Biochemist: The target is an ABM domain-containing protein from Gammaproteobacteria, and the binder is a nanobody.

Target sequence: MSNKAVTHIGTLYAKPEHVDNLIQSFEGLKQAAGYISHECFRDLEDSNKLTLVEQWESKRDHENFVNAFSEEVMEQWLGMLSQEGEDSYYEKL

Starting design: QVQLQESGGGLVQAGGSLRLSCAASGNLDNVIDTGWYRQAPGKEREFVAGILFGRVELYADSVKGRFTISRDNAKNTVYLQMNSLKPEDTAVYYCAVHLFSNRRGNEEISYWGQGTQVTVSS

Folding the sequences together gives this model.
């Protein structure tokens, strides 16, 4: 169960001056063990609201990736966000 | 293993310019971030500028518009061009590299240089 491939879908809210930077930062996903692919979508009503759809070899791989970053890197990345987002994991049917 | 060598620090008059260099050697696969930090005596180390995921240039508000980070991938060197220097910029400047290692899952490893002194006289 926990070692099955999952889809992770999250919503991110960027500061207006950082939205393009935030989009470019998603290239960092490609460095993670267990990463398969991702797509990024811009909301049609709020250009600073992004939805990121990711495919991972397991939920654990995604959790390990998210939890691995130092305070320094995380602070830089979080500084691009205007508010807390939401996310969930899904099984592809 | 990564080794970092900073250079370019020194004494400069207010309004002047300096260019710092950070030459990196060793295994540089999967660099997440290269950045500059500074620490003045009796103060906490603070972020100055960085290149996140090899693409995103970020600056502390206090240096925005005066400092420019850049890189030369052929030399594995990152530069900090510091213009319009102020006495408040006086500090030891450190280069840091953050790598992503995916051995044993996902893990970030950080390397720091020894620092280079920048002194801005009024």
């Amino acid at each position: 169960m926990s070692n099955k491939a999952v889809t992770h879908i999250g919503t991110l809210y960027a500061k207006p001056e950082h939205v393009d930077n935030l989009i470019q930062s998603f290239e960092g996903l490609k460095q993670a063990a267990g990463y398969i692919s991702h797509e990024c979508f811009r909301d049609l009503e709020d250009s600073n609201k992004l939805t990121l759809v990711e495919q991972w070899e397991s939920k654990r791989d995604h959790e390990n990736f998210v939890n691995a970053f130092s305070e320094e890197v995380m602070e830089q990345w979080l500084g691009m966000l205007s508010q807390e987002g939401e996310d969930s994991y899904y099984e592809k049917l | 293993q990564v080794q970092l060598q900073e250079s370019g620090g020194g004494l400069v008059q207010a309004g002047g310019s300096l260019r710092l260099s950070c030459a990196a050697s060793g295994n540089l696969d999967n660099v997440i971030d290269t950045g500059w930090y500074r620490q003045a005596p009796g103060k906490e180390r603070e972020f100055v500028a960085g290149i996140l995921f090899g693409r995103v240039e970020l600056y502390a508000d206090s240096v925005k518009g005066r400092f420019t980070i850049s890189r030369d991938n052929a030399k594995n060197t990152v530069y900090l061009q510091m213009n319009s220097l102020k006495p408040e910029d006086t500090a030891v400047y450190y280069c840091a590299v953050h790598l992503f290692s995916n051995r044993r899952g996902n893990e970030e490893i950080s390397y720091w240089g020894q620092g280079t002194q920048v002194t801005v006289s009024s």

How does it sit?

Structural biologist: Mostly against helices, with a few loop residues joining in. Numbering each chain sequentially, the binder's CDR2 residues L52, F53 and V56 cover target W77, F69 and the stretch from N21 to G28. In CDR3, F100 lies against target Q31, F65, A68 and F69, with N106 and E108 hydrogen-bonding nearby. The framework reaches target E72 and Q76. All structures and outcomes here come from computational prediction, not from an assay.

Biochemist: Does R104T, in CDR3, reduce the binder's affinity for the target?

Structural biologist: No, predicted affinity seems steady. Neither arginine nor threonine makes a lasting contact with the target, so the charge seems dispensable. The starting design remains the running best.

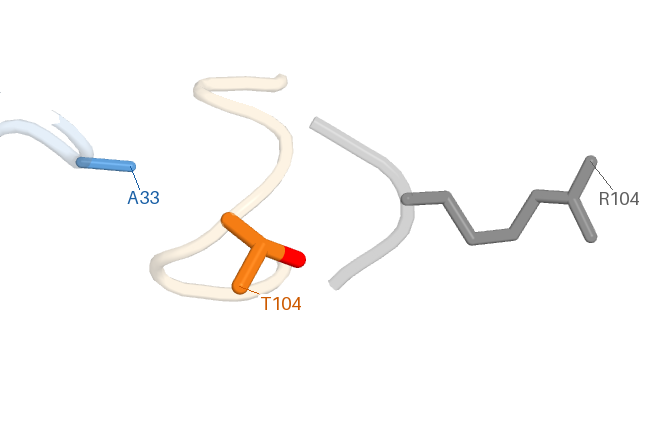
R104T near target A33, with the old binder laid onto the new pose; the old side chain is gray, the new one orange and target residues blue. These views use one predicted model apiece and draw its polar contacts as dashes; only those that persist from model to model count as bonds in the text.

Biochemist: Would ordering N30Y give me a better binder than I have now?

Structural biologist: No, a predicted equivalent, so we keep asparagine. In CDR1, it only grazes target Q31, whereas the tyrosine ring rests against it. But CDR2 contacts shuffle, with binder F53 gaining target W77 and losing G28 and F69, so gains and losses may cancel.

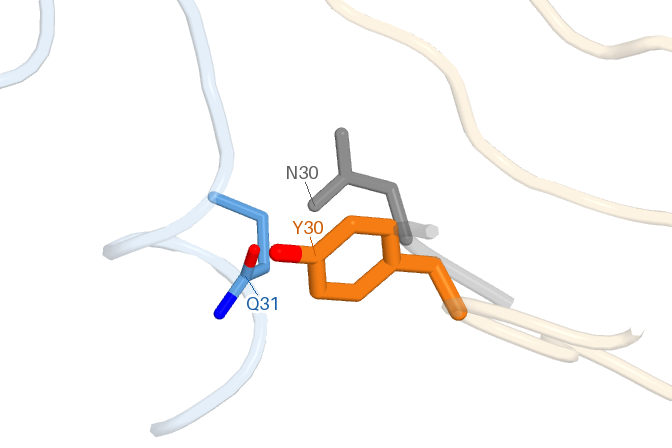
N30Y beside target Q31.

Biochemist: In the model, does L58F tighten or loosen the complex?

Structural biologist: It loosens the modelled complex and is set aside. Both side chains at this CDR2 position touch target Q76 and M80. Elsewhere, binder R104 gains a salt bridge to target D61, but binder Y37 loses its hydrogen bond to Q76, R45 its salt bridge to E72, and L52 its contact with W77. The bulkier ring may push that side of the interface out of place.

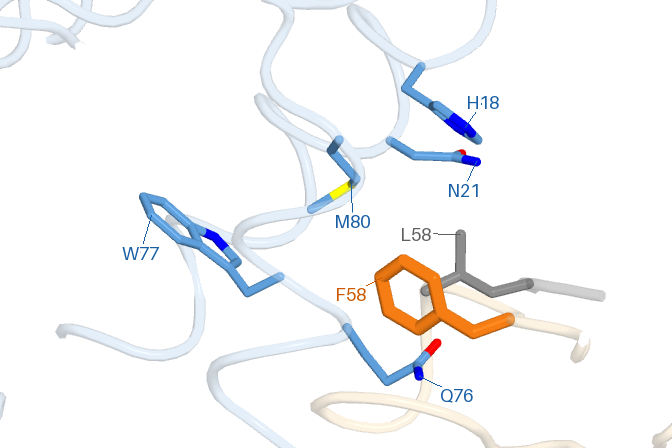
L58F with target Q76, W77 and M80.

Biochemist: Does F53L reduce affinity?

Structural biologist: Yes, predicted affinity drops, so phenylalanine stays. Its ring spans target S25, G28 and F69, while leucine reaches only G28. Glycine leaves an open patch on a helix, and a broad ring probably covers it and reaches the neighbors better.

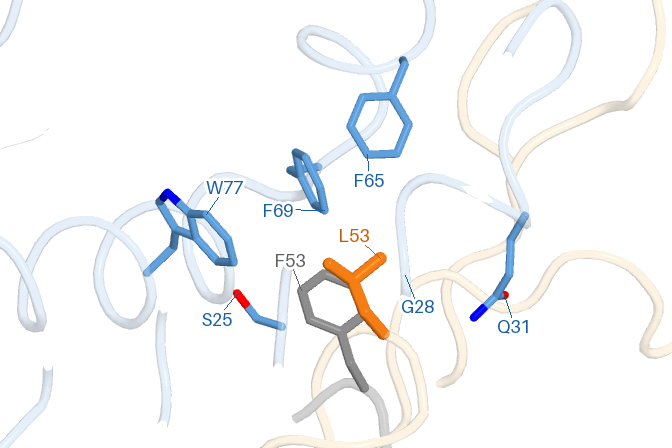
F53L with target S25, G28 and F69.

Biochemist: Would L52F with F53E be a better binder to order?

Structural biologist: No, it is predicted to be far worse. Binder L52 touched target W77, and F53 touched S25, G28 and F69, but the mutant cannot be placed reliably. Burying a carboxylate could be costly, as could the extra bulk at 52. The pair doesn't separate those effects, and neither edit is kept.

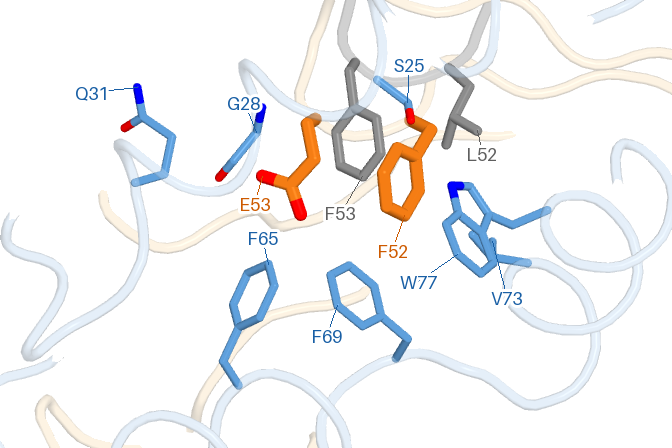
L52F and F53E with target S25, G28, F69 and W77.

Biochemist: Does L52S alone tighten or loosen the modelled complex?

Structural biologist: It loosens it greatly in the prediction, leaving no trustworthy arrangement. Leucine gave target W77 a nonpolar partner, and serine is probably too short and polar to fill that space. Leucine stays.

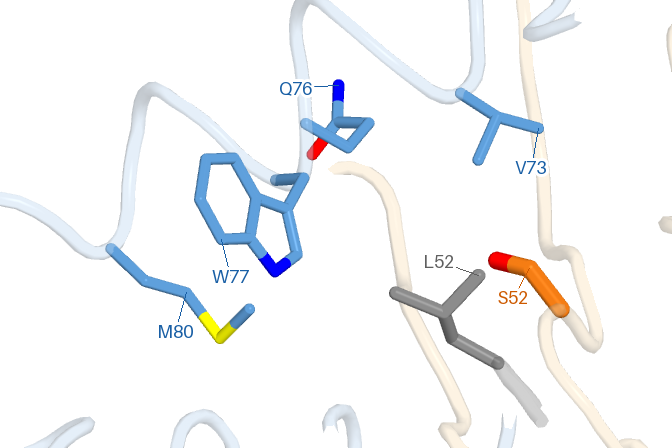
L52S with target V73, Q76, W77 and M80.

Biochemist: Does G105T reduce affinity?

Structural biologist: No, predicted affinity rises, and this mutant becomes the running best. Glycine and threonine both just brush target A33, so direct contact doesn't explain it. Binder V31 does gain a backbone hydrogen bond to target Q31. Threonine may restrict CDR3's flexibility, but that is an inference.

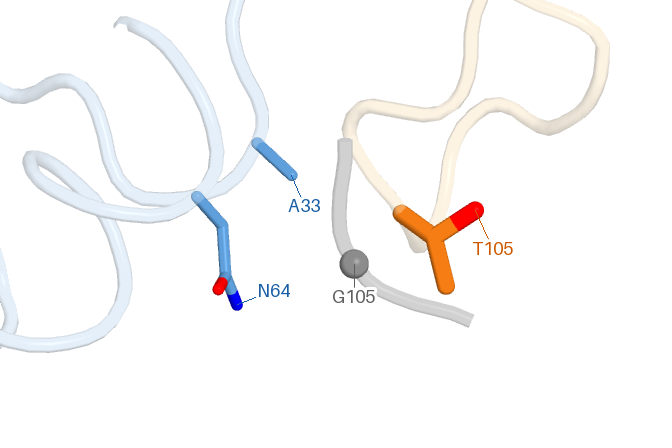
G105T near target A33 and N64.

Biochemist: With T105 in place, would ordering R104T get me a better binder?

Structural biologist: No, the prediction is again an equivalent one. Either side chain only skims target A33, so this position appears peripheral. The running best keeps arginine.

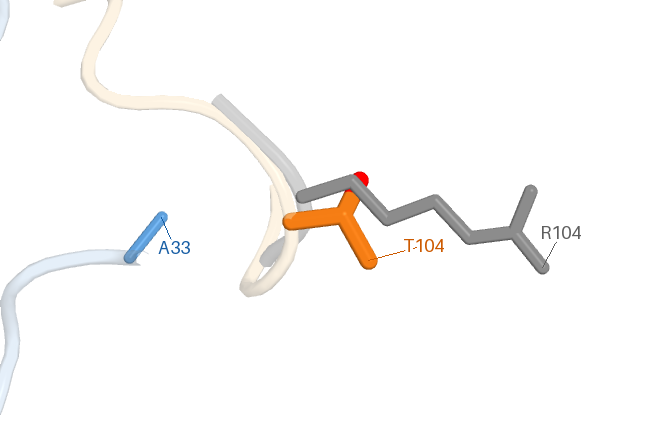
R104T near target A33.

Biochemist: Does V56Q tighten or loosen the modelled complex?

Structural biologist: It is predicted to loosen it severely. Valine, in CDR2, nestles against target N21, Q24 and S25, and with glutamine the placement becomes uncertain. Those neighbors are polar, yet a compact nonpolar side chain seems to fit among them better than a longer amide. Valine stays.

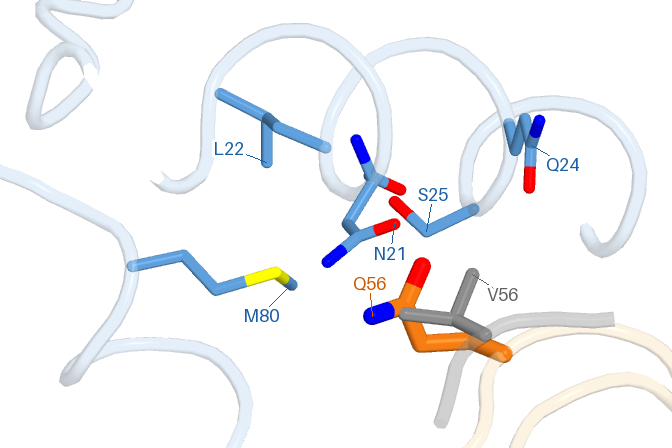
V56Q with target N21, Q24 and S25.

Biochemist: Do V31T and E108R together reduce affinity?

Structural biologist: No, computed affinity increases, and both enter the running best. Binder residue 31 keeps its backbone hydrogen bond to target Q31. E108 touched target F69 and hydrogen-bonded to S70, whereas R108 lies along A68 and S70 and hydrogen-bonds to the backbone of A68 and F69. Arginine is a good donor for backbone carbonyls.

Contacts shift elsewhere too. Binder F47, L52 and F53 gain target E72, F69 and Q31 respectively, while Y37 loses its bond to Q76, F53 leaves S25 and L58 leaves M80. The larger local change is at 108, but neither edit can take sole credit.

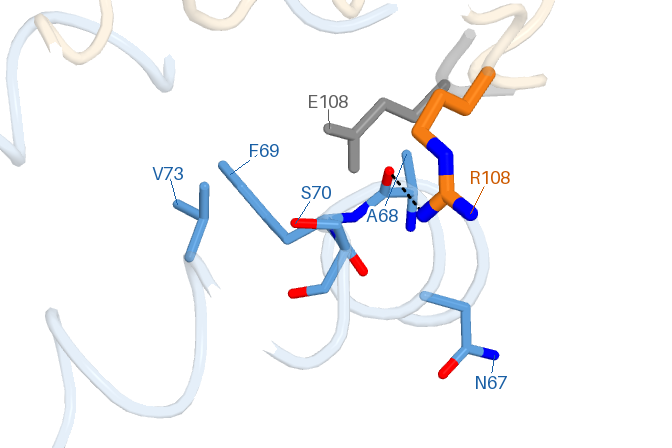
E108R with target A68, F69 and S70.

Biochemist: Would ordering N106Y give me a better binder?

Structural biologist: No, a far worse one by prediction, so it is dropped. Asparagine tucks among target A32, A33, N64 and F65 and hydrogen-bonds to the backbone of A33 and D61. The mutant has no dependable binding position. Tyrosine probably cannot fit there or reproduce the small amide's bonds.

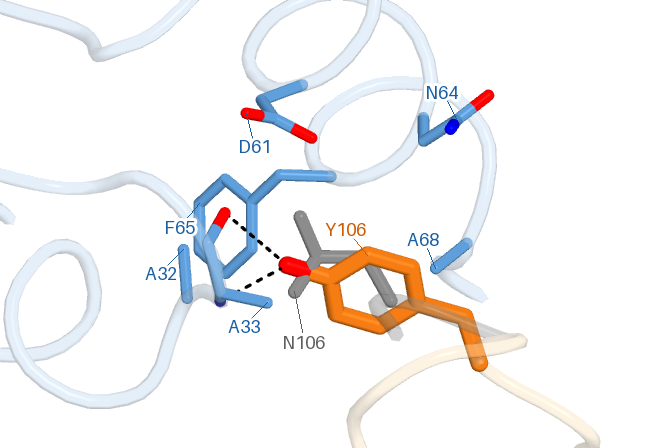
N106Y with target A32, A33, D61, N64 and F65.

Biochemist: Does S101R tighten or loosen the modelled complex?

Structural biologist: It tightens the modelled complex and joins the running best. Neither side chain at this CDR3 position holds a contact with the target, and the only gain is binder H98 meeting target S70. The target is acidic overall, so added positive charge might help, but the contacts leave the cause unclear.

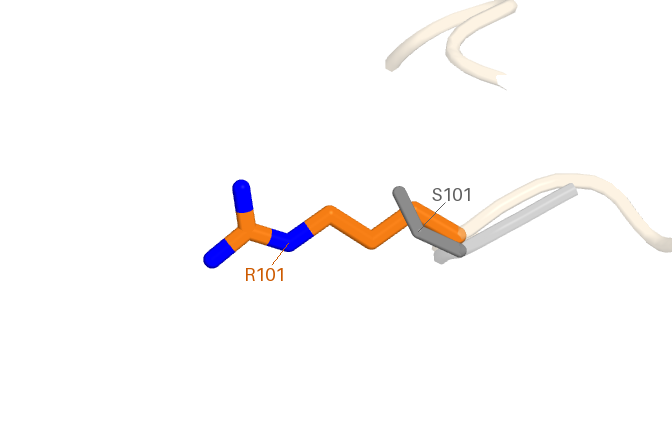
S101R, with no target residue close enough to draw.

Biochemist: Does I32L, in CDR1, reduce affinity?

Structural biologist: Yes, predicted affinity falls sharply, so isoleucine stays. Both isomers touch target F69. Binder F53 regains target S25, and H98 loses S70, which hardly explains so large a drop. Isoleucine's branching next to the backbone may matter for the fit or for the loop's shape.

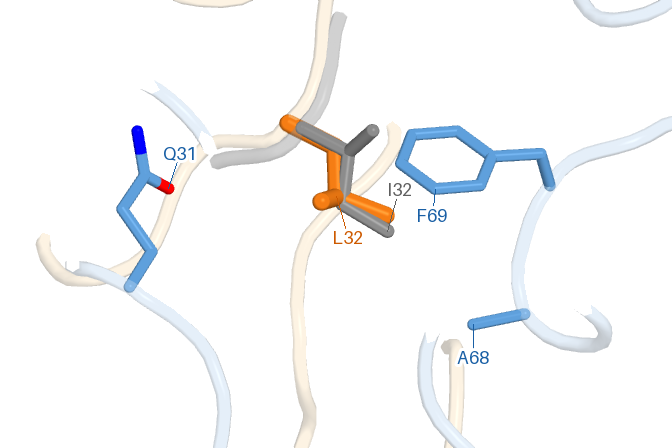
I32L with target Q31, A68 and F69.

Biochemist: Would S110D be a better binder to order?

Structural biologist: No, it is predicted to be equivalent, and the running best stands. Neither serine nor aspartate at this CDR3 position engages the target. Binder H98 loses target S70 here too, which suggests that this contact matters little by itself.

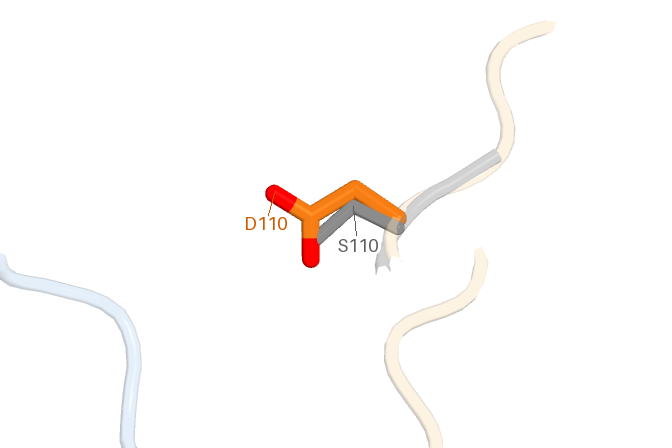
S110D, with no target residue close enough to draw.

Biochemist: Do L52Y and F53N together tighten or loosen the modelled complex?

Structural biologist: They loosen it drastically in the prediction, and both are discarded. In the running best, binder L52 meets target F69, and F53 covers G28, Q31, F65 and F69. The mutant finds no convincing placement. Asparagine gives up the aromatic surface and tyrosine may crowd the site, though I can't divide the blame.

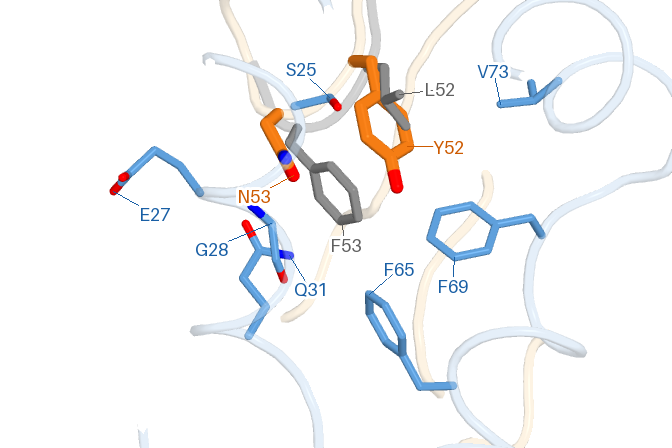
L52Y and F53N, laid onto the earlier design's pose, with target G28, Q31, F65 and F69.

Biochemist: Do R55M and R108I together reduce affinity?

Structural biologist: Yes, computed affinity drops steeply, so both arginines stay. In CDR2, R55 hydrogen-bonds to target Q24 and lies against E27; methionine touches both without the bond. I108 still touches target A68 but loses the backbone bond and S70. Binder H98 also leaves target S70, and N106 leaves A32. Neither new side chain can donate a hydrogen bond, which is a plausible cause, but either edit could dominate.

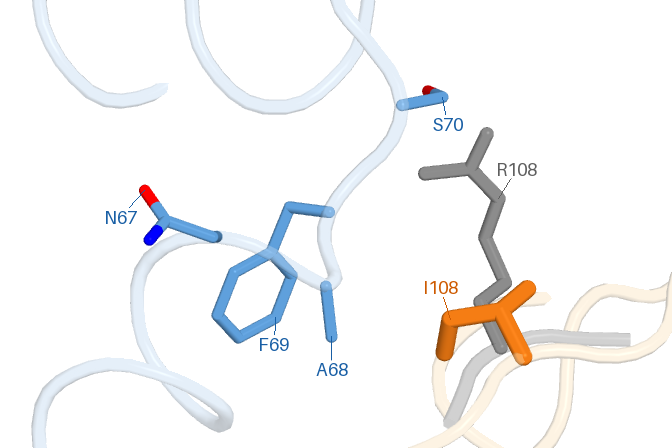
R108I with target A68, F69 and S70.

Biochemist: Would ordering N106R with R108E give me a better binder?

Structural biologist: No, it is predicted to be far worse, and neither edit is kept. Binder N106 bonded to the backbone of target A33 and D61, and R108 to that of A68, but the mutant's placement is unreliable. Earlier designs tolerated E108, while a large residue at 106 was already disruptive, so I suspect N106R, although it isn't isolated.

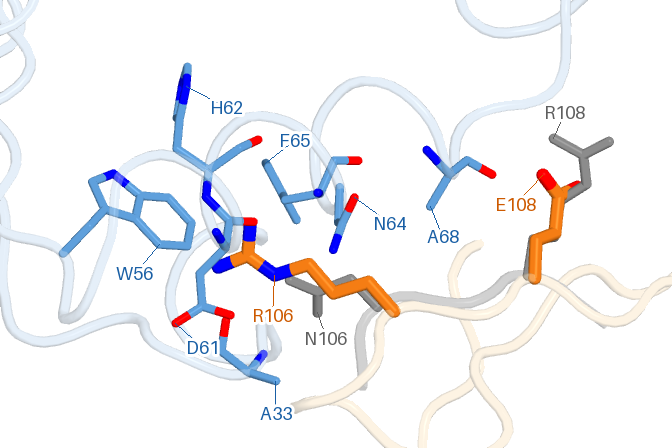
N106R and R108E, laid onto the earlier design's pose, with target A33, D61, N64, F65 and A68.

Biochemist: Which design comes out best overall?

Structural biologist: The one carrying V31T, S101R, G105T and E108R. It is predicted to bind far better than the start, with a confidently modelled interface.

Final design: QVQLQESGGGLVQAGGSLRLSCAASGNLDNTIDTGWYRQAPGKEREFVAGILFGRVELYADSVKGRFTISRDNAKNTVYLQMNSLKPEDTAVYYCAVHLFRNRRTNERISYWGQGTQVTVSS

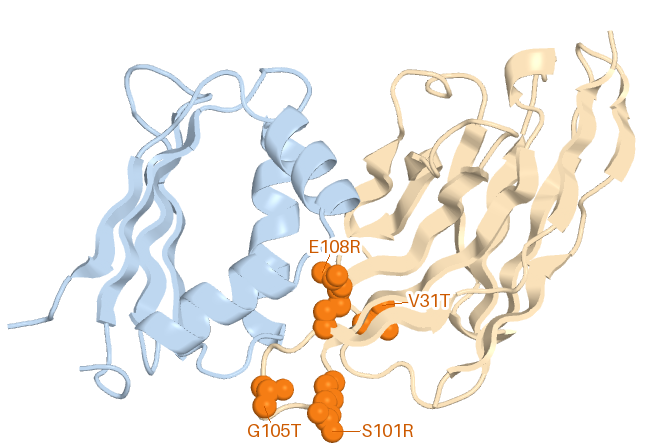
The final complex, with the target pale blue, the binder pale orange and side chains that differ from the start as orange spheres.

Biochemist: So what does this target want from a binder?

Structural biologist: The predictions favor a closely fitted nonpolar core around target F69: isoleucine at binder position 32, leucine at 52, and an aromatic ring at 53 that also covers target G28, Q31 and F65. Binder F100 lies alongside, though it was never varied. They also favor a compact valine at 56 against target N21, Q24 and S25, and leucine over phenylalanine at 58.

Around that core, they favor hydrogen bonds, especially to the target's backbone, with a small amide at 106. Arginines at 55 and 108 and threonine at 31 belong to the preferred design, though their support comes from paired edits. T105 and R101 seem to help indirectly, while 30, 104 and 110 tolerate the edits tried.

The predictions argue against bulk at 106, small polar or longer polar replacements in the nonpolar part of CDR2, and making both 55 and 108 hydrophobic. Even swapping isoleucine for leucine beside target F69 is disfavored, so shape appears to matter as much as hydrophobicity.